# A nanobody against ferrous iron transport protein A

The starting design was a 120-residue nanobody (VHH) that sat across the strands and adjoining loops of ferrous iron transport protein A from Eubacteriales. All structures and outcomes here were predicted computationally, and none was tested at the bench.

Target sequence: MELGLDAMAPGQRGRIATLVGSGPMARRLGDLGFVQGTGITCLYRSPAGDPTAYGIRGTVIALRKQDAARVRVRL

Starting design, numbered sequentially rather than by an antibody scheme: QVQLQESGGGLVQAGGSLRLSCAASGRTSGTVAMAWFRQTPGKEREFVAAIILRNDKTLYADSVKGRLTISRGNAKNTVSLQMNVLKPDDTAVYYCAALVIRRDDIYAYWGQGTQVTVSS

The predicted pose of the binder on its target:
């Protein structure tokens, strides 16, 4: 099952399928490890619905929905 | 700054138990979750467990479900990791992390780690 990272719920684990788009944010996400095959866990979503904290490459990265939507994950 | 101090690590026989503790101090307002990660030499750090402080909801890695339990400690901004039925594969440095909201962003703060060694 493939979905946008923004739709991943706390507690779910998956792997990065693809990073959509180009430009500075897409490059930054790639540098942080949002590349095909990397494991990712959704850890915490703010009660307001945004931002969400993810565990990736042994660290924690918080993303807002608009940035998380650039990332496709396979559960 | 938030400072985290882990304790409770040590050497234990397979099948045994340990209880790790982690206390957050410093600028702890806005702490929303605390978590445990672990790292084996030569591997990337991996998620173990997390607890959301508002409602005590817990999350676990599949590899530790049913054996490791995260809970709130007795003191404010303290969590524990009860580790039961330990296996040699659980040998790692265990790191505590705190997730803190500031100005609608989430930051992670990390402890120095505590060694857990499980002998066969």
């Amino acid at each position: 099952m493939e979905l946008g990272l923004d739709a991943m719920a706390p507690g779910q684990r998956g792997r990065i399928a693809t990073l959509v788009g180009s430009g500075p944010m897409a490059r930054r996400l790639g540098d942080l490890g949002f590349v095909q095959g990397t494991g990712i866990t959704c850890l915490y979503r703010s009660p307001a619905g945004d931002p969400t904290a993810y565990g990736i490459r042994g660290t924690v990265i918080a993303l807002r929905k608009q940035d998380a939507a650039r990332v496709r994950v396979r559960l | 700054q938030v400072q985290l101090q882990e304790s409770g690590g040590g050497l234990v026989q397979a099948g045994g138990s340990l209880r790790l503790s982690c206390a957050a101090s410093g600028r702890t307002s806005g702490t929303v979750a605390m978590a445990w990660f672990r790292q084996t030499p030569g591997k990337e750090r991996e998620f173990v467990a997390a607890i959301i402080l508002r409602n005590d909801k817990t999350l676990y890695a599949d590899s530790v479900k049913g054996r490791l339990t995260i809970s709130r400690g007795n003191a404010k901004n303290t969590v524990s990791l009860q580790m039961n039925v330990l296996k040699p594969d659980d040998t790692a440095v265990y790191y505590c992390a705190a997730l803190v909201i500031r100005r609608d962003d989430i930051y992670a703060y990390w402890g120095q780690g505590t060694q857990v060694t499980v002998s066969s």

The binder gathered framework residues Phe37 and Trp110 and CDR3 residues Leu99 and Ala108 around target Val60. Its Val32, Ile52 and Ile106 met target Tyr44, while its Phe47 rested on target Leu43. Salt bridges joined binder Glu44 to target Arg57 and binder Asp62 to target Arg13, and binder Arg45 hydrogen-bonded to the backbone of target Gly58. Each mutant was made from, and compared with, the best design so far, called the parent.

## CDR3 and the surface around target Val60 and Pro51

A108M came out far behind in the prediction. The alanine's methyl group in CDR3 had rested against target Val60, and with methionine the binder could not be placed with confidence. Both side chains are nonpolar, so lack of room was the likely problem.

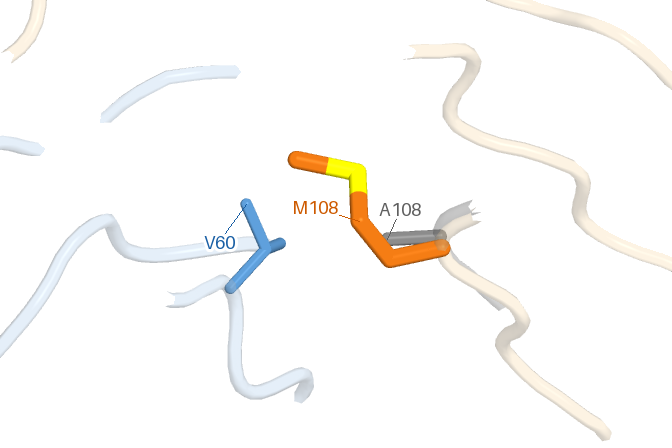
A108M laid onto the parent's pose beside target Val60, with the old side chain gray, the new one orange and the target blue. Here and below, any dashes link polar atoms that lie close in one sampled model; a bond that most other predictions lack is treated as absent in the text.

I106M decreased predicted affinity. This CDR3 isoleucine had lain against target Tyr44, Pro51, Thr52 and Ala53. Methionine traded target Thr52 for Ala62, and binder Leu99 picked up target Ala53. The flexible chain may have fitted this patch less snugly than the branched one.

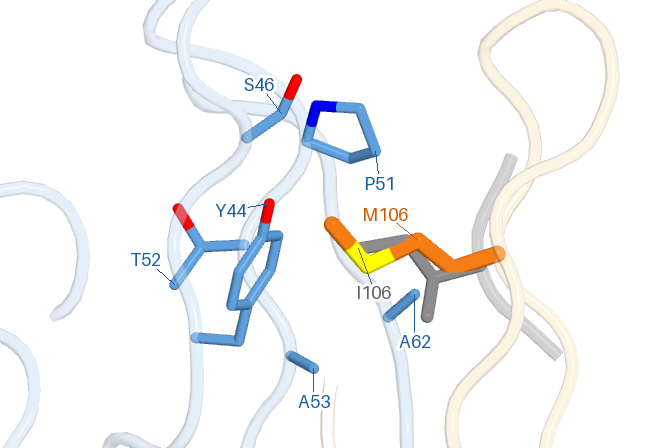
I106M among target Tyr44, Ser46, Pro51, Thr52, Ala53 and Ala62.

The A108K mutant was expected to be a much weaker binder. Replacing the alanine on target Val60 again left no reliable model of the complex. Lysine probably shared methionine's excess length, and it also brought a charge to a hydrophobic spot.

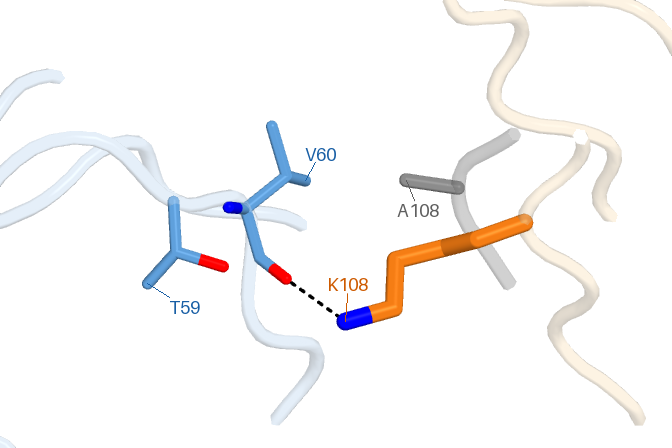
A108K next to target Thr59 and Val60.

L99F+I106L underperformed badly in silico. In the parent, binder Leu99 had touched target Val60 and binder Ile106 had covered the patch around target Pro51, but the mutant's placement was uncertain. The bulkier ring, the shifted branch point or both could have spoiled the fit.

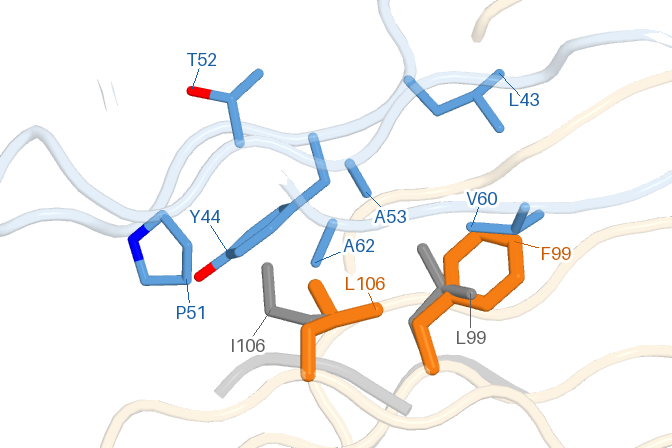
L99F+I106L with target Leu43, Tyr44, Pro51, Thr52, Ala53, Val60 and Ala62.

Predicted affinity fell with I101A+D105P. In CDR3, Ile101 had grazed target Tyr44 and Ser46, and Asp105 had grazed target Pro51 and Arg64. Neither replacement kept a consistent contact. Binder Asp104 gained a salt bridge to target Arg64, while binder Glu44 lost its bridge to target Arg57, suggesting that the effect spread beyond the loop.

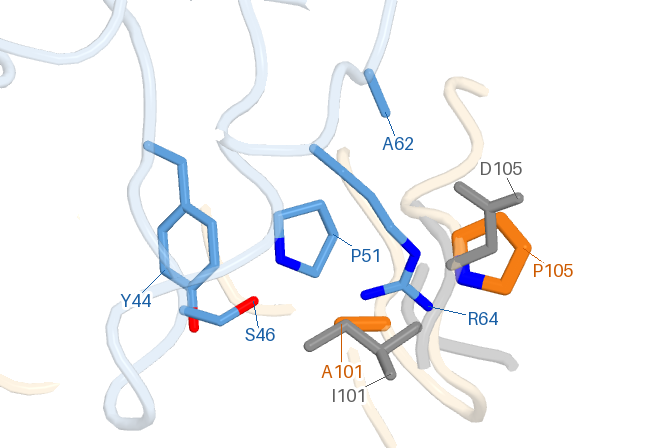
I101A+D105P near target Tyr44, Ser46, Pro51, Ala62 and Arg64.

K57Q+R103G came out level with the parent in the prediction and was not kept. Neither Lys57 in CDR2 nor Arg103 in CDR3 had held a lasting contact. The glutamine only brushed target Pro10 and the glycine found no regular partner, so these positive charges appeared to contribute little.

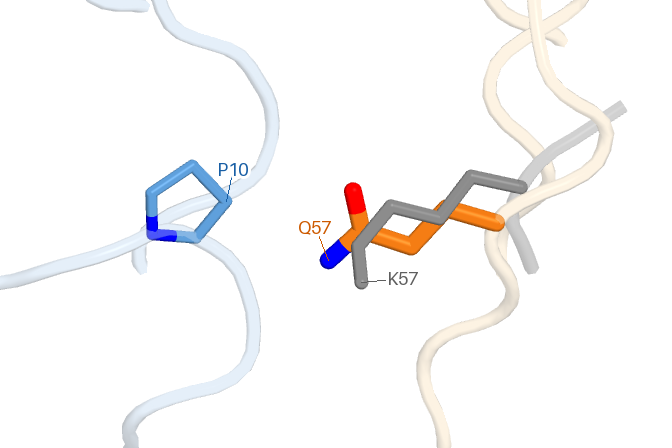
K57Q beside target Pro10.

D104S+I106P sharply decreased predicted affinity. The parent had a backbone hydrogen bond between its Asp104 and target Arg64, as well as the packing of its Ile106, whereas the mutant had no dependable binding position. Proline may have distorted CDR3 while removing a well-seated side chain, though its effect could not be separated from the serine's.

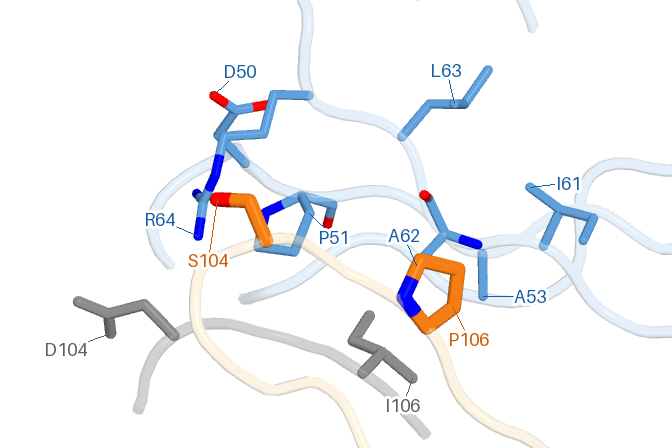
D104S+I106P laid onto the parent's pose, with target Asp50, Pro51, Ala53 and Ile61 through Arg64.

## The CDRs along target Leu43, Tyr44 and Arg64

I52T outperformed the starting design in silico and became the parent. This CDR2 position lay against target Tyr44 both before and after, so the contacts did not explain the gain. Threonine keeps isoleucine's branch at the beta carbon but is smaller, and it may have sat more comfortably beside the ring.

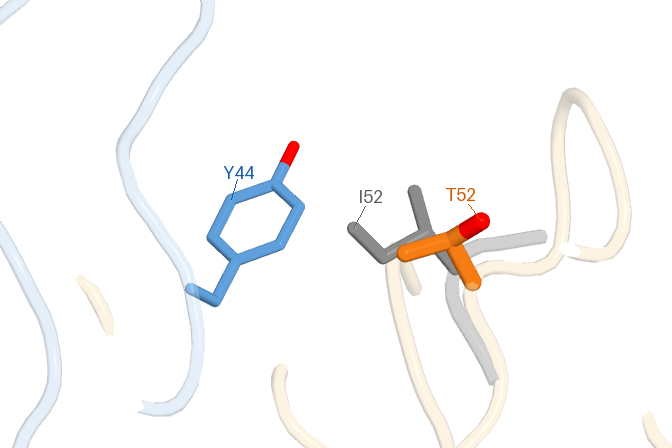
I52T against target Tyr44.

The L59V+D104I mutant was expected to bind more weakly. Leu59 in CDR2 had reached target Gly11 and Leu43, but the shorter valine kept only Gly11. In CDR3, the backbone hydrogen bond to target Arg64 gave way to glancing contact with that residue and target Pro51. Binder Phe47 gained target Thr41, apparently too little to compensate.

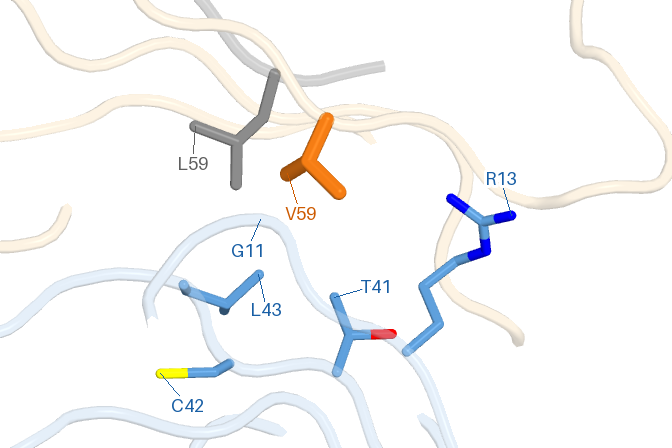
L59V with target Gly11, Arg13, Thr41, Cys42 and Leu43.

L99F+I101F fell far behind the parent in the prediction. Binder Leu99 had sat on target Val60, and binder Ile101 had skimmed target Tyr44, Ser46 and Pro47. No trustworthy complex emerged with the two rings in place. Both mutants carrying L99F fared very poorly, which suggested crowding near target Val60, but each also carried a second mutation.

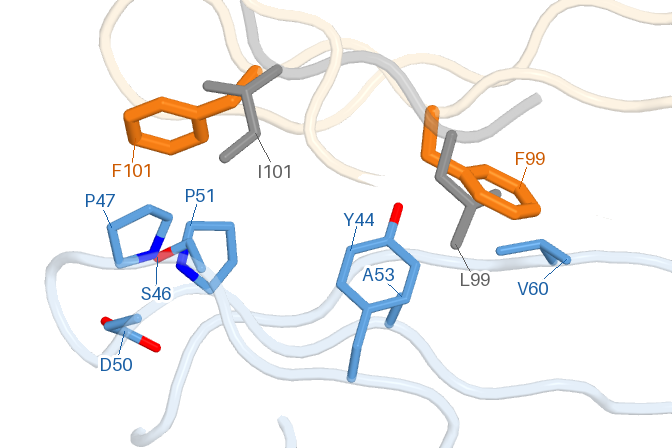
L99F+I101F among target Tyr44, Ser46, Pro47, Asp50, Pro51, Ala53 and Val60.

With T52L+D105L, predicted affinity dropped steeply. Binder position 52 left target Tyr44 and only brushed target Pro10 and Leu43. Position 105 lost its faint contacts, and the backbone hydrogen bond from binder Asp104 to target Arg64 disappeared. New hydrogen bonds linked binder Lys57 to target Pro10 and binder Tyr60 to target Arg13, while binder Leu99 met target Leu43. Together these changes suggested a shift into a poorer seating.

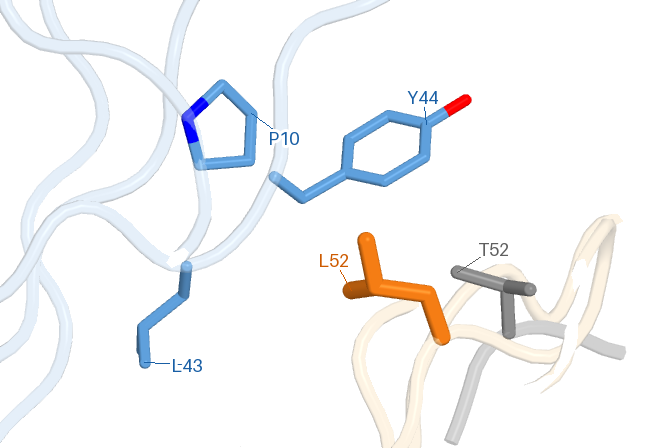
T52L near target Pro10, Leu43 and Tyr44.

D104G+D105W came out ahead in the prediction, and both mutations were carried forward. Glycine gave up the backbone hydrogen bond to target Arg64. However, where binder Asp105 had only skimmed the surface, tryptophan lay against target Pro51, Ala62, Leu63 and Arg64. A broad indole ring suits proline and the flat face of arginine, and a flexible neighbor may have helped it settle, though neither mutation was tried alone.

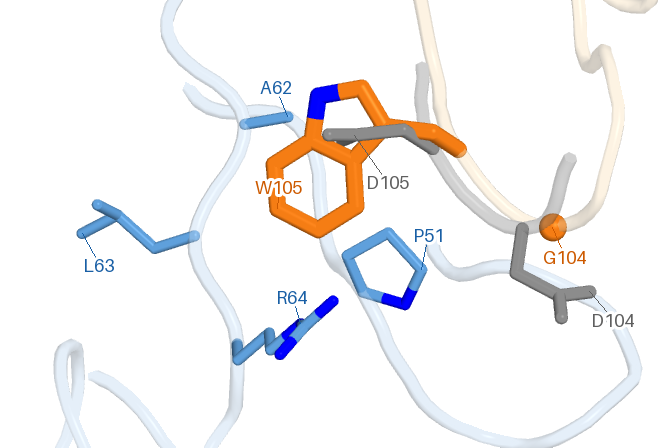
D104G+D105W with target Pro51, Ala62, Leu63 and Arg64.

A33I left predicted affinity essentially unchanged and was not retained. Alanine at this CDR1 position had hardly reached target Tyr44, whereas isoleucine made full contact with it. Added packing on that ring was apparently not enough by itself.

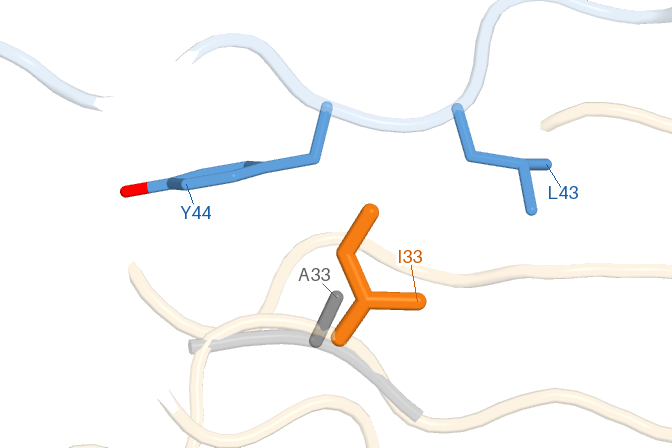
A33I beside target Leu43 and Tyr44.

L59D+I106Y was expected to be a far weaker binder. Binder Leu59 had rested on target Gly11, and binder Ile106 on target Pro51, Thr52 and Ala53. The mutant could not be positioned reliably. A charge in place of a nonpolar contact and a large ring in a close-fitting site were both plausible causes.

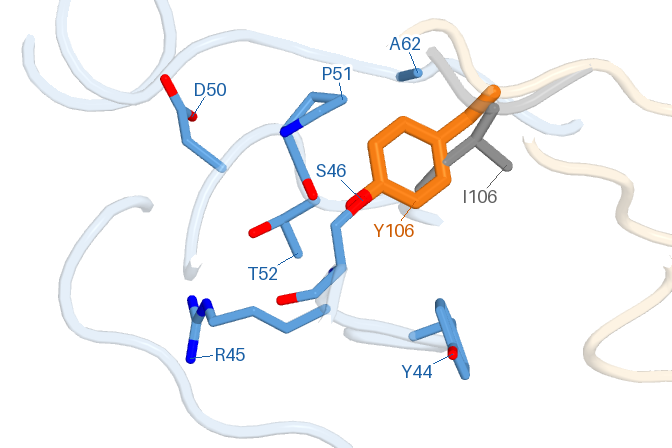
I106Y laid onto the parent's pose, with target Tyr44, Arg45, Ser46, Asp50, Pro51, Thr52 and Ala62.

L59I increased predicted affinity and was kept. In the parent, the CDR2 leucine had lain against target Gly11, and isoleucine engaged target Leu43 as well. The two isomers differ in branching, so shape was the likely advantage. Leucine had also reached target Leu43 in an earlier parent, so that contact was probably only part of the explanation.

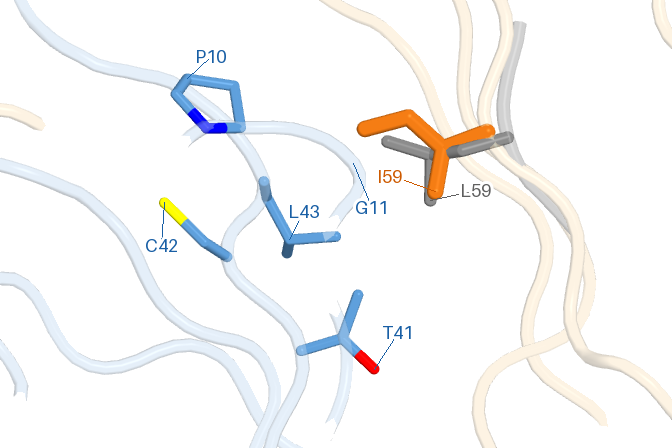
L59I among target Pro10, Gly11, Thr41, Cys42 and Leu43.

## Around target Tyr44 and the edge of CDR3

T52V matched the parent in silico, and threonine stayed. Valine met target Tyr44 just as the similarly shaped threonine had. This implied that the hydroxyl was dispensable, and that the earlier gain over isoleucine had more to do with size than polarity.

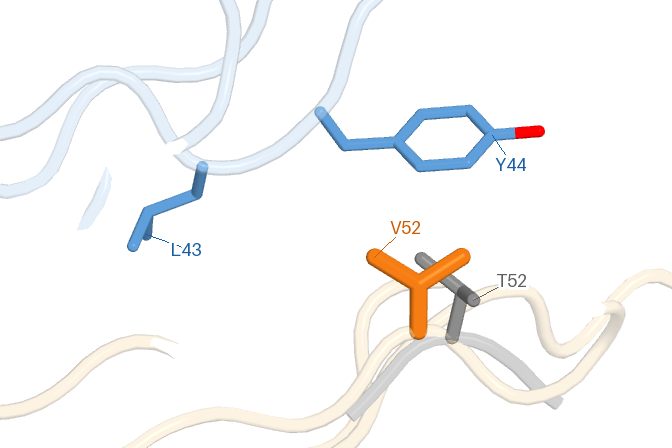
T52V next to target Leu43 and Tyr44.

The G104Q mutant was expected to bind about as well as the parent and was not adopted. The CDR3 glycine had grazed target Pro51, and glutamine added only a light touch on target Arg64. The longer side chain seemed to find little to hold.

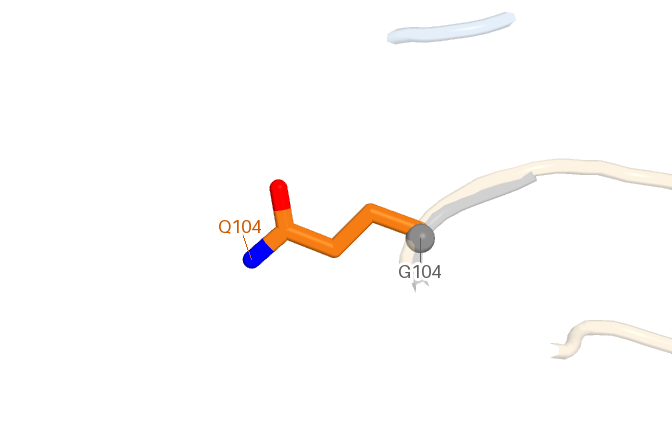
G104Q, with no target residue close enough to be drawn.

A33M+T52V outperformed the parent in silico and replaced it. Binder Val52 kept the contact with target Tyr44, while Met33 in CDR1 extended over target Leu43 and Tyr44, where alanine had only grazed the tyrosine. Because T52V alone had been neutral in the same parent, the gain pointed to methionine, at least with valine alongside. Its reach to target Leu43 may have been what isoleucine at position 33 lacked.

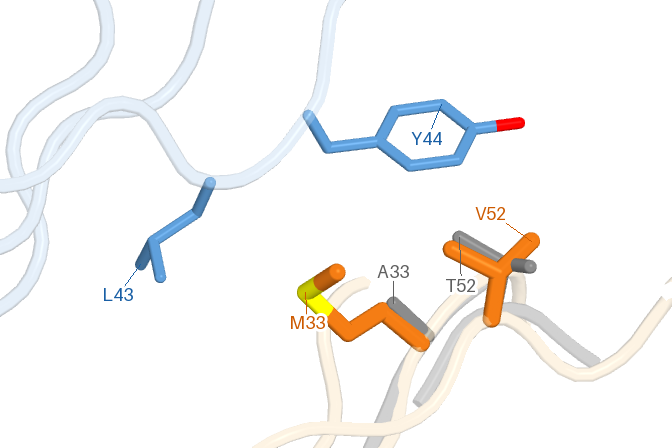
A33M+T52V against target Leu43 and Tyr44.

G104S made no clear difference to predicted affinity, so glycine remained. The glycine had lightly touched target Asp50 and Pro51, and serine brushed only the proline. As with glutamine, the position appeared tolerant when binder Trp105 was next to it.

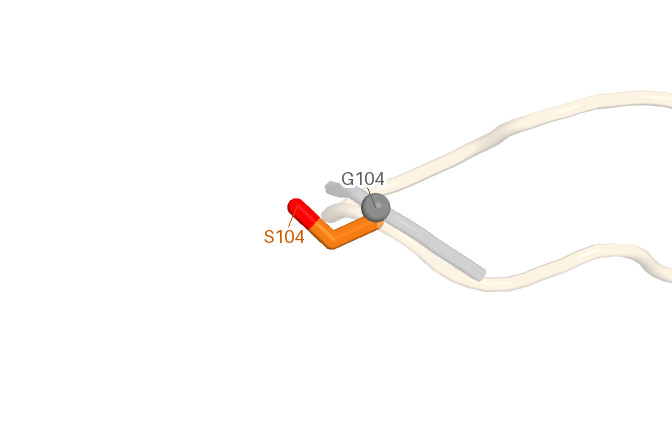
G104S, with no target residue near enough to appear.

## The whole interface

The best design carried A33M+I52V+L59I+D104G+D105W. It came out far ahead of the starting design in the prediction, and its interface was modelled with confidence.

Final design: QVQLQESGGGLVQAGGSLRLSCAASGRTSGTVMMAWFRQTPGKEREFVAAIVLRNDKTIYADSVKGRLTISRGNAKNTVSLQMNVLKPDDTAVYYCAALVIRRGWIYAYWGQGTQVTVSS

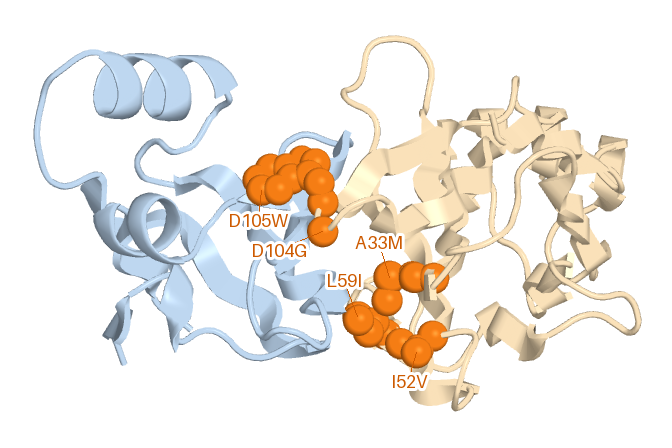
The final complex, with the target pale blue, the binder pale orange and the side chains that differ from the start as orange spheres.

The predictions favored keeping the hydrophobic cluster of binder Phe37, Leu99, Ala108 and Trp110 around target Val60. The framework's salt bridges to target Arg13 and Arg57, its hydrogen bonding to target Gly58 and its Phe47 on target Leu43 were also present in the final design, although no mutation tested them directly.

Over target Leu43 and Tyr44, the preferred binder residues were a long, flexible methionine at 33, a small beta-branched valine or threonine at 52, and an isoleucine at 59 that also met target Gly11. Around target Pro51, the predictions favored isoleucine at 106 and a tryptophan at 105 extending to target Arg64, with glycine, serine or glutamine serving about equally at 104.

The clearest things to avoid were long side chains at binder position 108 and replacements for Ile106, since every such mutant lost predicted affinity. Phenylalanine at 99, leucine at 52 and valine or aspartate at 59 also looked unfavorable, though each was seen only alongside another mutation.